The target is a bacterial-type chemotaxis protein, possibly a single domain of it, and the binder is a nanobody of 114 residues. The site is made mostly of strands and loops, with helical residues at one edge. All structures and binding effects described here come from computation and are not experimental measurements.

The target sequence is: MTEETQNSVATSAEKTDNTKVEPKKEVVMHTYYWSNEDVPFRVLRTADEITSNQYPIVVTAPDPNLKAPKYDWMKQEWIETSEESLGQRLTTVVEQLEDAQKSIDVLQEAHQTTLKNTESTDTAMDQLQKIVQMSNRMMATLSATVSALAKAYQGLKSSDTTTETNQGDAK

The starting nanobody sequence is: DVQLQESGGGLVQAGGSLRLSCAASGSTSDIVIMGWWRQAPGKEREFVARIWDNGGTDLADSVKGRFTISIDSAENTLALQMNRLKPEDTAVYYCFALSLEYYWGQGTQVTVSS

A model of the two together, with the target as the first chain:
């Protein structure tokens, strides 16, 4: 195997069909793979050297044991889409749904606890508001009483003649 | 199927410029790579340049800084701008496209005289 191919691509280890330039089969062909929604799997042959996956081209072969390969671009791996494997996937989905239902039940229970706590908080806020209102009314009454007493005291000083020193009344 | 038609080849003096075009027709929506290879007399085909559908480009070391590859998406036309041409650039230039199949054009002759 000493003869170089026509172009700068590496010689494949697998027998490829020759193109119409067969005595000029100096173009080294590479094997890659195509996978998208319309065509789940197809073997590509190209003179281009491609070193990394770019949608829809995959550079690595699927496991030969896969019966209906399709490339999962989110997981970056070839997956089985044959009917035999779909039964196992269905079982897995059912288990995931059961786990999701458990999580929903837990969240619903936590939500009910939060609602009860919020209700208790609202009740306490109502009582606090009533206390503040009462306190405000008491302060207004006290302020009015102090003002009235202050005016009466000033009136006594003005109409009173003389002196009225110390007044240490009880208190 | 994709059909590729090259144009723009010809004779040019060393140091000159030439612009090759490749018009793609047919089922072009799945093309992911277009580009150019060339074959000089008595030599193997060699890679020149390619452009990916995302706009990325690759050029051979022998043409970097002298050649520019681009695509006119409005006309599905690949272009290769070749500047500062040398006699060793003399070759038949082939357009290619990769989709579900690999397609070659017929080739266009570029001759650079010294």
């Amino acid at each position: 195997m000493t003869e170089e191919t026509q172009n700068s691509v590496a010689t494949s280890a697998e027998k490829t069909d020759n193109t119409k330039v067969e005595p000029k089969k100096e173009v080294v062909m590479h094997t890659y793979y195509w996978s998208n929604e319309d065509v789940p799997f197809r073997v590509l042959r190209t003179a281009d050297e491609i070193t990394s996956n770019q949608y829809p081209i995959v550079v690595t072969a699927p496991d030969p044991n896969l019966k209906a390969p399709k490339y999962d671009w989110m997981k970056q791996e070839w997956i089985e889409t044959s009917e035999e494997s779909l039964g196992q996937r269905l079982t897995t989905v059912v288990e995931q749904l059961e786990d999701a239902q458990k999580s929903i039940d837990v969240l619903q229970e936590a939500h009910q606890t939060t609602l009860k706590n919020t209700e208790s908080t609202d009740t306490a806020m109502d009582q606090l508001q009533k206390i503040v209102q009462m306190s405000n009314r008491m302060m207004a009454t006290l302020s009015a009483t102090v003002s009235a007493l202050a005016k009466a005291y000033q009136g006594l000083k003005s109409s009173d003649t003389t002196t009225e020193t110390n007044q240490g009344d009880a208190k | 199927d994709v059909q590729l038609q090259e144009s723009g080849g010809g004779l040019v003096q060393a140091g000159g410029s030439l612009r090759l075009s490749c018009a793609a027709s047919g089922s072009t929506s799945d093309i992911v790579i277009m580009g150019w290879w060339r074959q000089a007399p008595g030599k193997e085909r060699e890679f020149v340049a390619r452009i990916w559908d995302n706009g990325g480009t690759d050029l051979a070391d022998s043409v970097k800084g002298r050649f520019t590859i681009s695509i006119d998406s409005a006309e599905n036309t690949l272009a290769l701008q070749m500047n500062r041409l040398k006699p060793e650039d003399t070759a038949v230039y082939y357009c290619f496209a990769l989709s579900l199949e690999y397609y070659w054009g017929q080739g266009t002759q570029v001759t650079v005289s010294s």

Residues are numbered sequentially along each chain, without an antibody numbering scheme. The target presents strand residues Trp34, Arg42, Leu44 and Thr46, followed by a loop carrying Ala47, Asp48, Glu49, Ile50, Gln54, Pro56 and Ile57. In the starting model, the nanobody's CDR3 lies against the strands and the beginning of this loop, CDR2 meets the loop farther along, and CDR1 reaches Trp34, Pro56 and Ile57. The nanobody's framework also takes part, with Trp37 and Trp104 against the target's Ala47. Each variant is made from the working design, the best one so far, and is compared with it. All replacements are in the nanobody.

The first variant is Arg50His, in CDR2. The arginine forms a salt bridge with the target's Asp48 and a hydrogen bond to the backbone of Glu49. Predicted binding is greatly reduced, and the model finds no reliable pose. Histidine is shorter and mostly uncharged, so in this setting it may be unable to stand in for the arginine. The starting sequence remains the working design.

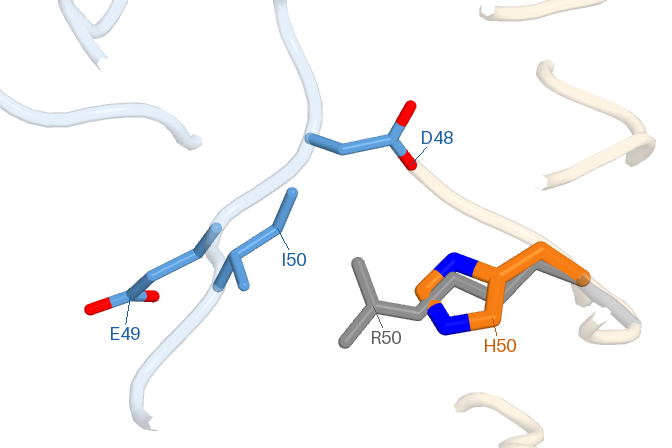
Arg50His laid onto the earlier pose near the target's Asp48, Glu49 and Ile50, with the old side chain in gray, the new one in orange and target residues in blue. Each close-up shows one of several predicted models, with close polar atoms joined by dashes; the text follows the consensus of the predictions, so the two can differ.

Leu98Pro alters a CDR3 residue that rests on the target's Thr46. This variant is predicted to bind far worse, with no dependable placement on the target, and it is dropped. Proline removes the projecting leucine side chain, lacks a backbone NH and restricts the chain's angles, any of which could disturb CDR3.

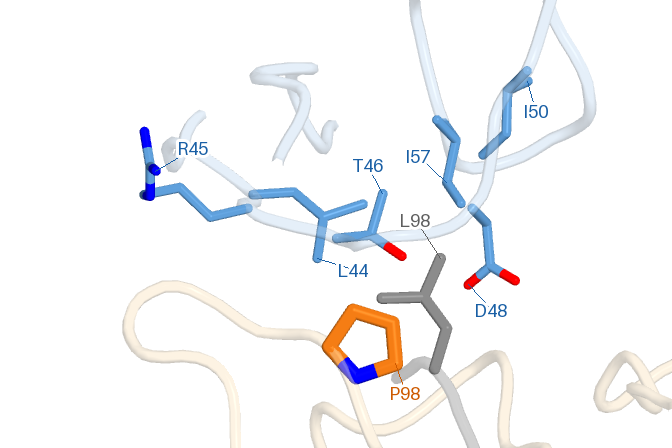
Leu98Pro beside the target's Leu44, Thr46 and Asp48.

Phe96Ile/Tyr102Leu exchanges two aromatic CDR3 residues for aliphatic ones. Phe96 lies against the target's Asp48, while Tyr102 covers Thr46 and Ala47 and hydrogen-bonds to Asp48. Predicted binding is sharply reduced and the pose becomes uncertain, so neither replacement is kept. The pair gives up a flat packing face and a hydrogen-bonding group together, and their effects cannot be separated.

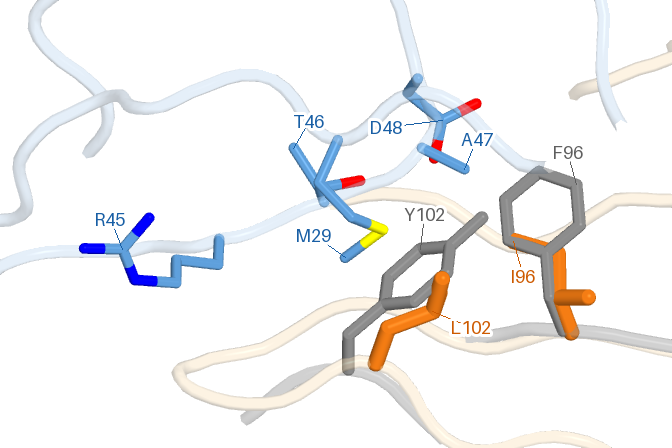
Phe96Ile/Tyr102Leu laid onto the earlier pose, near the target's Thr46, Ala47 and Asp48.

Ser99Gly removes a CDR3 side chain that only grazes the target's Trp34 and Leu44. Predicted binding is essentially unchanged, and the working design keeps its serine. Glycine makes the same marginal contact. Elsewhere, the nanobody's Tyr102 gains a hydrogen bond to the backbone of the target's Ala47, while its Trp104 loses contact with that alanine. The serine hydroxyl appears to contribute little.

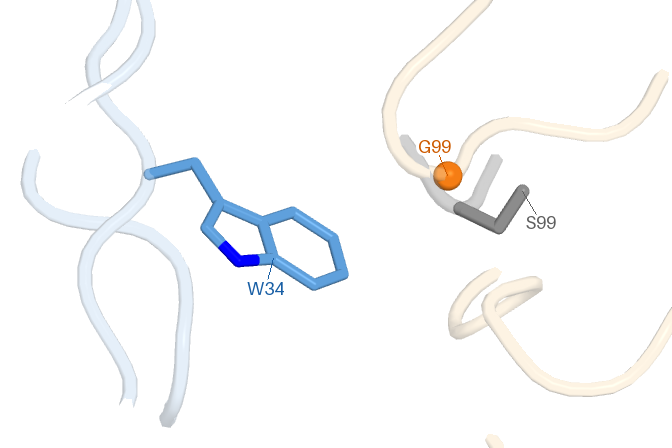
Ser99Gly next to the target's Trp34.

Ser99Tyr puts a large aromatic ring at the same lightly contacting position. The variant is predicted to bind much worse, yields no trustworthy pose and is set aside. Since glycine is tolerated, the likely difficulty is the added bulk, for which there may be no room beside the target's Trp34 and Leu44.

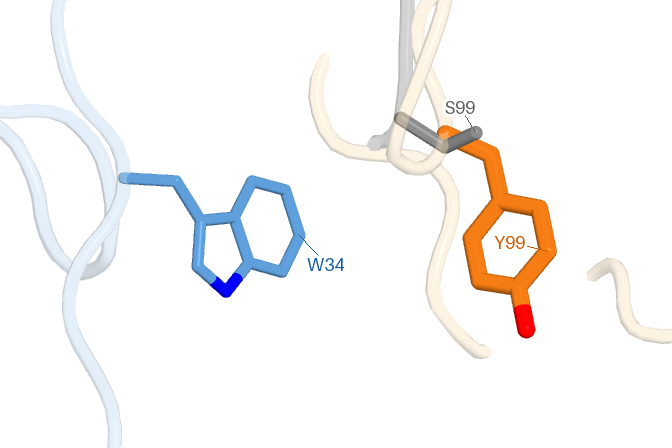
Ser99Tyr laid onto the earlier pose, beside the target's Trp34.

Asn54His/Tyr102Asp combines replacements in CDR2 and CDR3. The nanobody's Asn54 just brushes the target's Gln54, and Tyr102 has its contacts with Thr46, Ala47 and Asp48. Predicted binding is improved, and this variant becomes the working design. Asp102 sits against the target's Thr46 and forms hydrogen bonds with that residue and with the backbone of Ala47, whereas His54 makes no consistent contact. A short carboxylate is well suited to accepting bonds from a threonine hydroxyl and a backbone NH, which makes Asp102 a plausible source of the gain, although it is not tested alone.

The pose also shifts in this variant. The nanobody's Arg50 now packs against the target's Asp48, and its Leu98 reaches Leu44. In exchange, the nanobody's Val32 leaves Ile57, its Leu100 leaves Val39, and its Glu101 gives up a salt bridge with the target's Arg42.

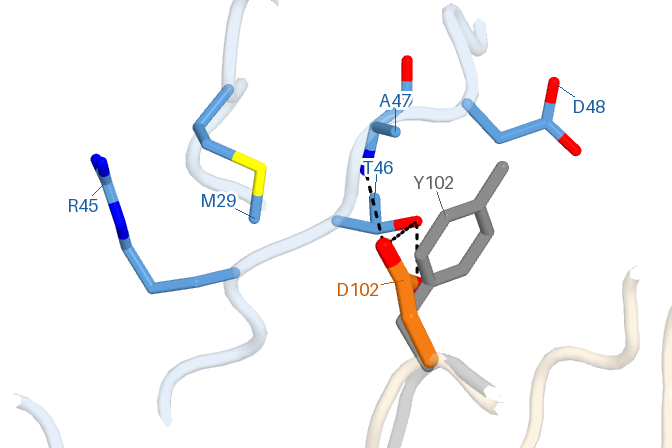
Tyr102Asp with the target's Thr46, Ala47 and Asp48.

Arg50His is now made in this new background, where the arginine packs against the target's Asp48 and still has its salt bridge there and its hydrogen bond to the Glu49 backbone. The variant is predicted to bind better and takes over as the working design. His50 lies against Asp48 and hydrogen-bonds to it, while the salt bridge and the bond to Glu49 are gone. The same replacement is strongly unfavorable in the starting sequence, so its value depends on the residues at 54 and 102. One reading is that the shifted pose puts Asp48 within reach of a compact ring, which has less flexibility to lose on binding than arginine.

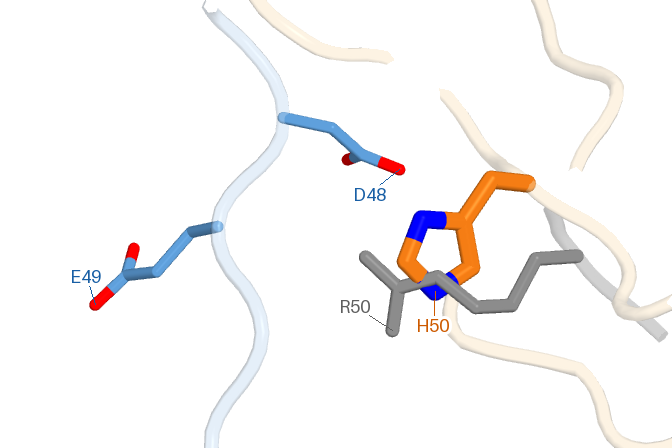
Arg50His near the target's Asp48 and Glu49.

His50Arg/Asp102Tyr restores two original residues and leaves His54 in place. It removes the histidine's hydrogen bond and packing with the target's Asp48, along with the aspartate's bonds to Thr46 and Ala47. Predicted binding is greatly reduced, no convincing pose emerges, and the working design stands. This sequence differs from the start only by His54, which suggests that His54 is not enough to explain the earlier gain and that Asp102 matters.

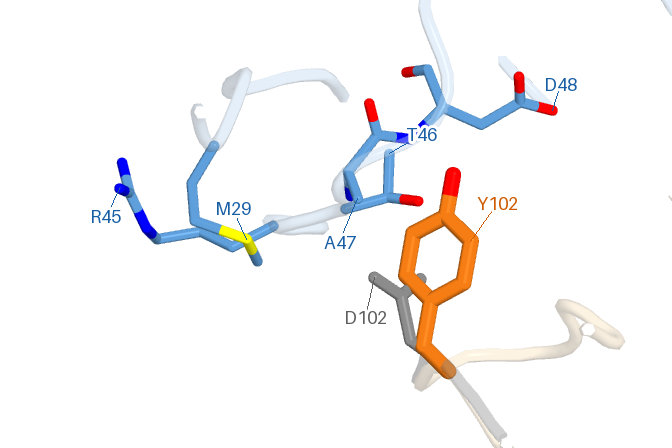
Asp102Tyr laid onto the earlier pose, near the target's Thr46, Ala47 and Asp48.

Trp52Phe/Leu100Ile makes two conservative replacements. In CDR2, Trp52 spans the target's Ile50, Gln54 and Ile57, and in CDR3, Leu100 lies against Trp34 and Arg42. The pair is predicted to bind far worse and is not adopted. Ile100 retains the leucine's partners, but Phe52 touches only Gln54. Losing the two target isoleucines is the more visible cause, as the smaller ring covers less nonpolar surface than an indole, though a cost from Ile100 cannot be excluded.

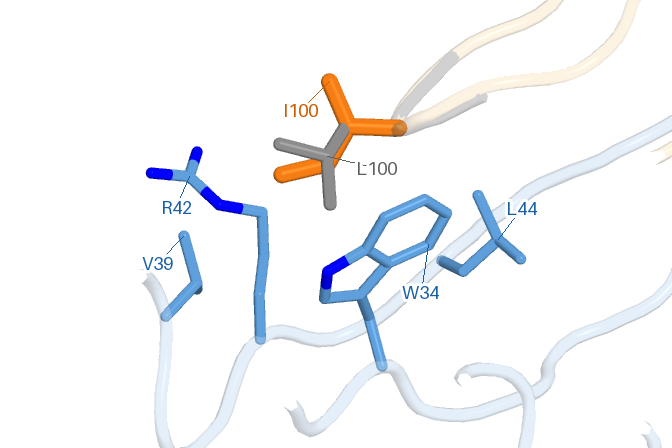
Leu100Ile, with the earlier binder laid onto the new pose, near the target's Trp34, Val39, Arg42 and Leu44.

Ile33Leu/Phe96Ile changes a CDR1 residue that touches the target's Ile50, together with the phenylalanine against Asp48. Predicted binding is again much reduced, without a reliable pose, and the pair is discarded. Phe96Ile has now appeared in two unfavorable variants, which hints that the ring is useful, but each time another replacement accompanies it.

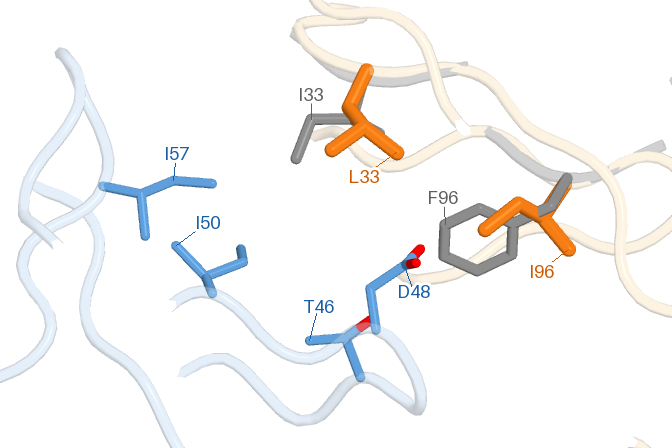
Ile33Leu/Phe96Ile among the target's Thr46, Asp48, Ile50 and Ile57.

His50Glu/Asp102Tyr replaces the residues that hydrogen-bond to the target's Asp48 and to its Thr46 and Ala47. The variant is predicted to bind far worse, cannot be placed with confidence and is not kept. Glutamate would bring a negative charge toward Asp48 and Glu49, so repulsion is plausible. However, the variant with arginine at 50 and the same tyrosine at 102 also fares badly, and the loss of Asp102 may be sufficient.

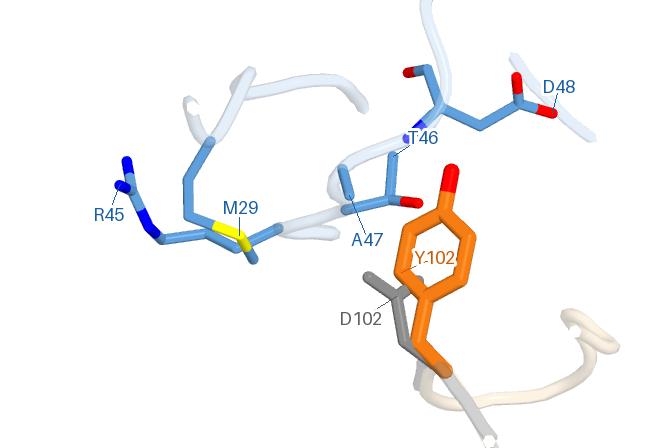
Asp102Tyr from His50Glu/Asp102Tyr, laid onto the earlier pose near the target's Thr46, Ala47 and Asp48.

Val32Ile/Ser99Val enlarges two side chains near the target's Trp34. Val32, in CDR1, rests on Trp34 and Pro56, while Ser99 scarcely reaches Trp34 and Leu44. Predicted binding is strongly reduced and no clear pose remains, so the working design is retained. Both additions are modest, but either might crowd a surface that already fits closely.

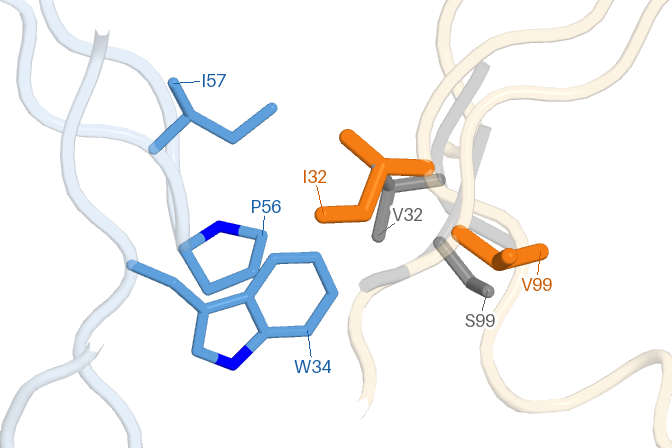
Val32Ile/Ser99Val laid onto the earlier pose, with the target's Trp34, Pro56 and Ile57.

Phe96Leu/Asp102Thr alters the ring against the target's Asp48 and the carboxylate bonded to Thr46 and Ala47. This pair is predicted to bind much worse, gives no dependable pose and is left behind. Threonine can form hydrogen bonds, but its single hydroxyl may not reproduce those of a carboxylate. Leucine also lacks the flat face of phenylalanine, so the cause may be shared.

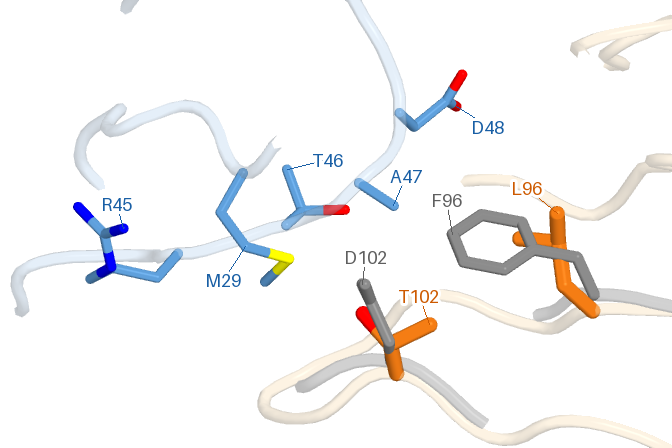
Phe96Leu/Asp102Thr laid onto the earlier pose, near the target's Thr46, Ala47 and Asp48.

Leu98Phe/Ser99Phe introduces adjacent rings into CDR3. Leu98 lies across the target's Leu44 and Thr46, and Ser99 makes its slight contact with Trp34 and Leu44. Predicted binding is greatly reduced, the pose is unresolved, and the variant is rejected. Crowding against the target's strands is a likely explanation, in keeping with Ser99Tyr.

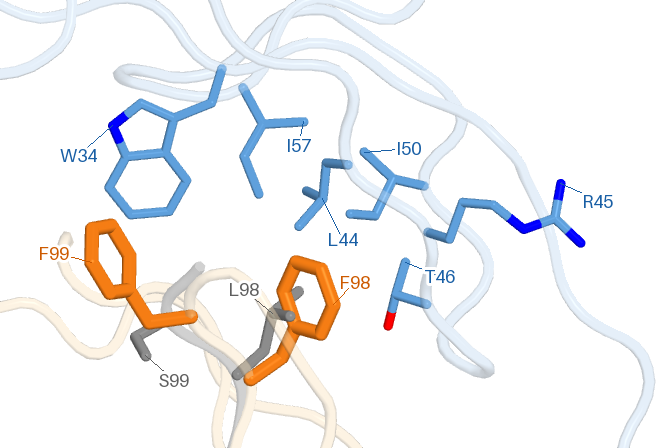
Leu98Phe/Ser99Phe laid onto the earlier pose, with the target's Trp34, Leu44 and Thr46.

Ser99Phe/Asp102Lys enlarges the serine near the target's Trp34 and reverses the charge of the residue bonded to Thr46 and Ala47. The variant is predicted to bind far worse and has no credible pose, so neither replacement goes forward. Lysine is long and donates hydrogen bonds where aspartate can accept them, though the ring at 99 could account for the loss by itself.

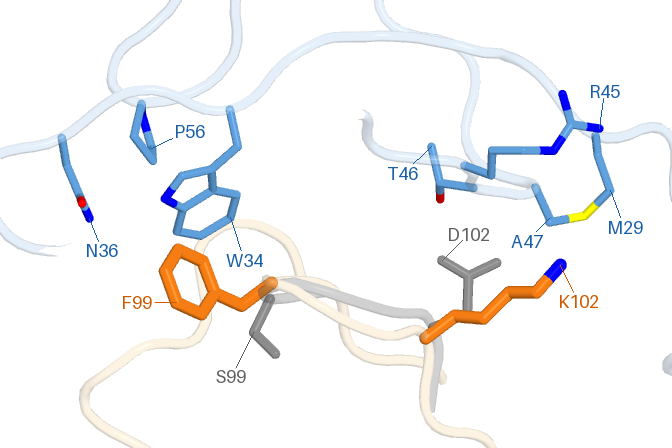
Ser99Phe/Asp102Lys laid onto the earlier pose, near the target's Trp34, Thr46 and Ala47.

Ile33Val/Leu98Phe shortens the side chain on the target's Ile50 and enlarges the one on Leu44 and Thr46. Predicted binding is sharply reduced, with no reliable placement, and the working design stays as it is. Valine may leave a gap, or phenylalanine may overfill its space, and this pair does not distinguish between the two.

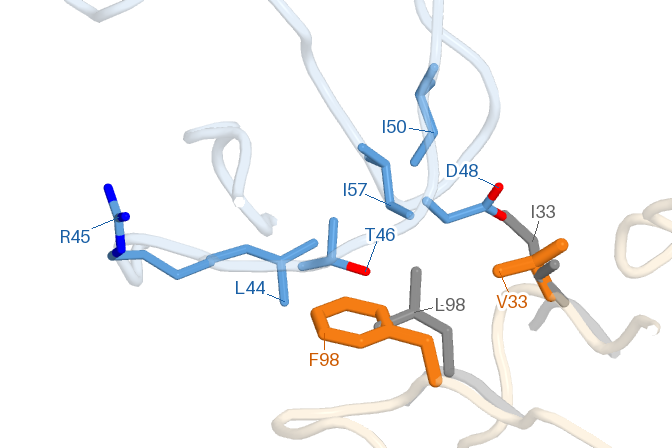
Ile33Val/Leu98Phe laid onto the earlier pose, with the target's Leu44, Thr46 and Ile50.

Leu100Arg places a charge in CDR3 where leucine packs against the target's Trp34 and Arg42. It is predicted to bind much worse, produces no confident model of the complex and is not retained. Arginine can stack on tryptophan, but here it would probably bring like charges together near Arg42 while removing a compact nonpolar contact.

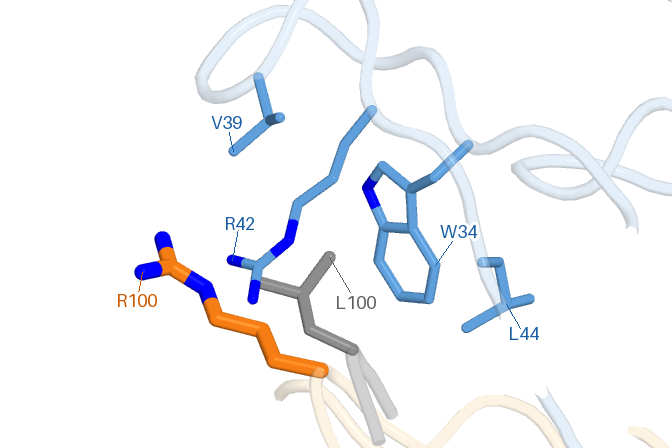
Leu100Arg laid onto the earlier pose, beside the target's Trp34, Val39, Arg42 and Leu44.

The best design overall is Arg50His/Asn54His/Tyr102Asp. It is predicted to bind far better than the starting nanobody, although its modelled interface is only moderately confident. In the final model, the nanobody's His54 hydrogen-bonds to the target's Gln54, a contact that was not consistent when the histidine was introduced.

Its sequence is: DVQLQESGGGLVQAGGSLRLSCAASGSTSDIVIMGWWRQAPGKEREFVAHIWDHGGTDLADSVKGRFTISIDSAENTLALQMNRLKPEDTAVYYCFALSLEDYWGQGTQVTVSS

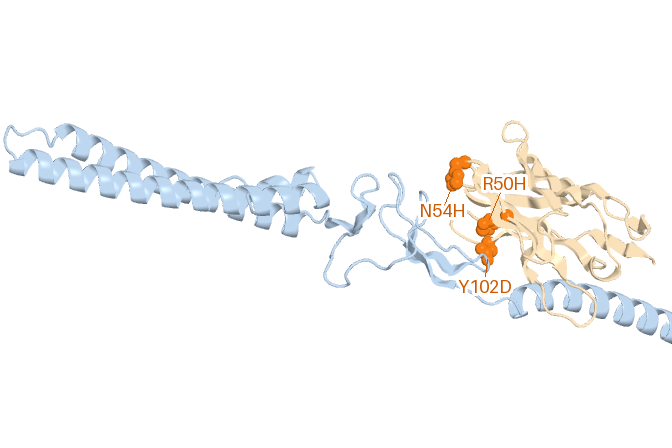
The final complex, with the target in pale blue, the nanobody in pale orange and the side chains that differ from the start as orange spheres.

For this target, the predictions favor short polar side chains along the stretch from Thr46 to Asp48. On the nanobody, that means aspartate at 102, bonded to the target's Thr46 and the Ala47 backbone, and histidine at 50, bonded to Asp48. The histidine is favored over arginine only once Asp102 and His54 are present.

Around these bonds, the predictions favor keeping the nanobody's original nonpolar residues: Trp52 across the target's Ile50, Gln54 and Ile57, Leu98 on Leu44 and Thr46, and Leu100 on Trp34 and Arg42. The nanobody's Val32, Ile33 and Phe96 also seem best retained, though they, like Trp52, are changed only in pairs. Its framework completes the modelled interface, with Trp37 and Trp104 on the target's Ala47 and with Arg45 and Tyr94 on Pro23. Position 99 should stay as small as serine or glycine. The clearest things to avoid are a large ring at 99, proline at 98 and arginine at 100, and every variant that gives up Asp102 is also predicted to bind far worse.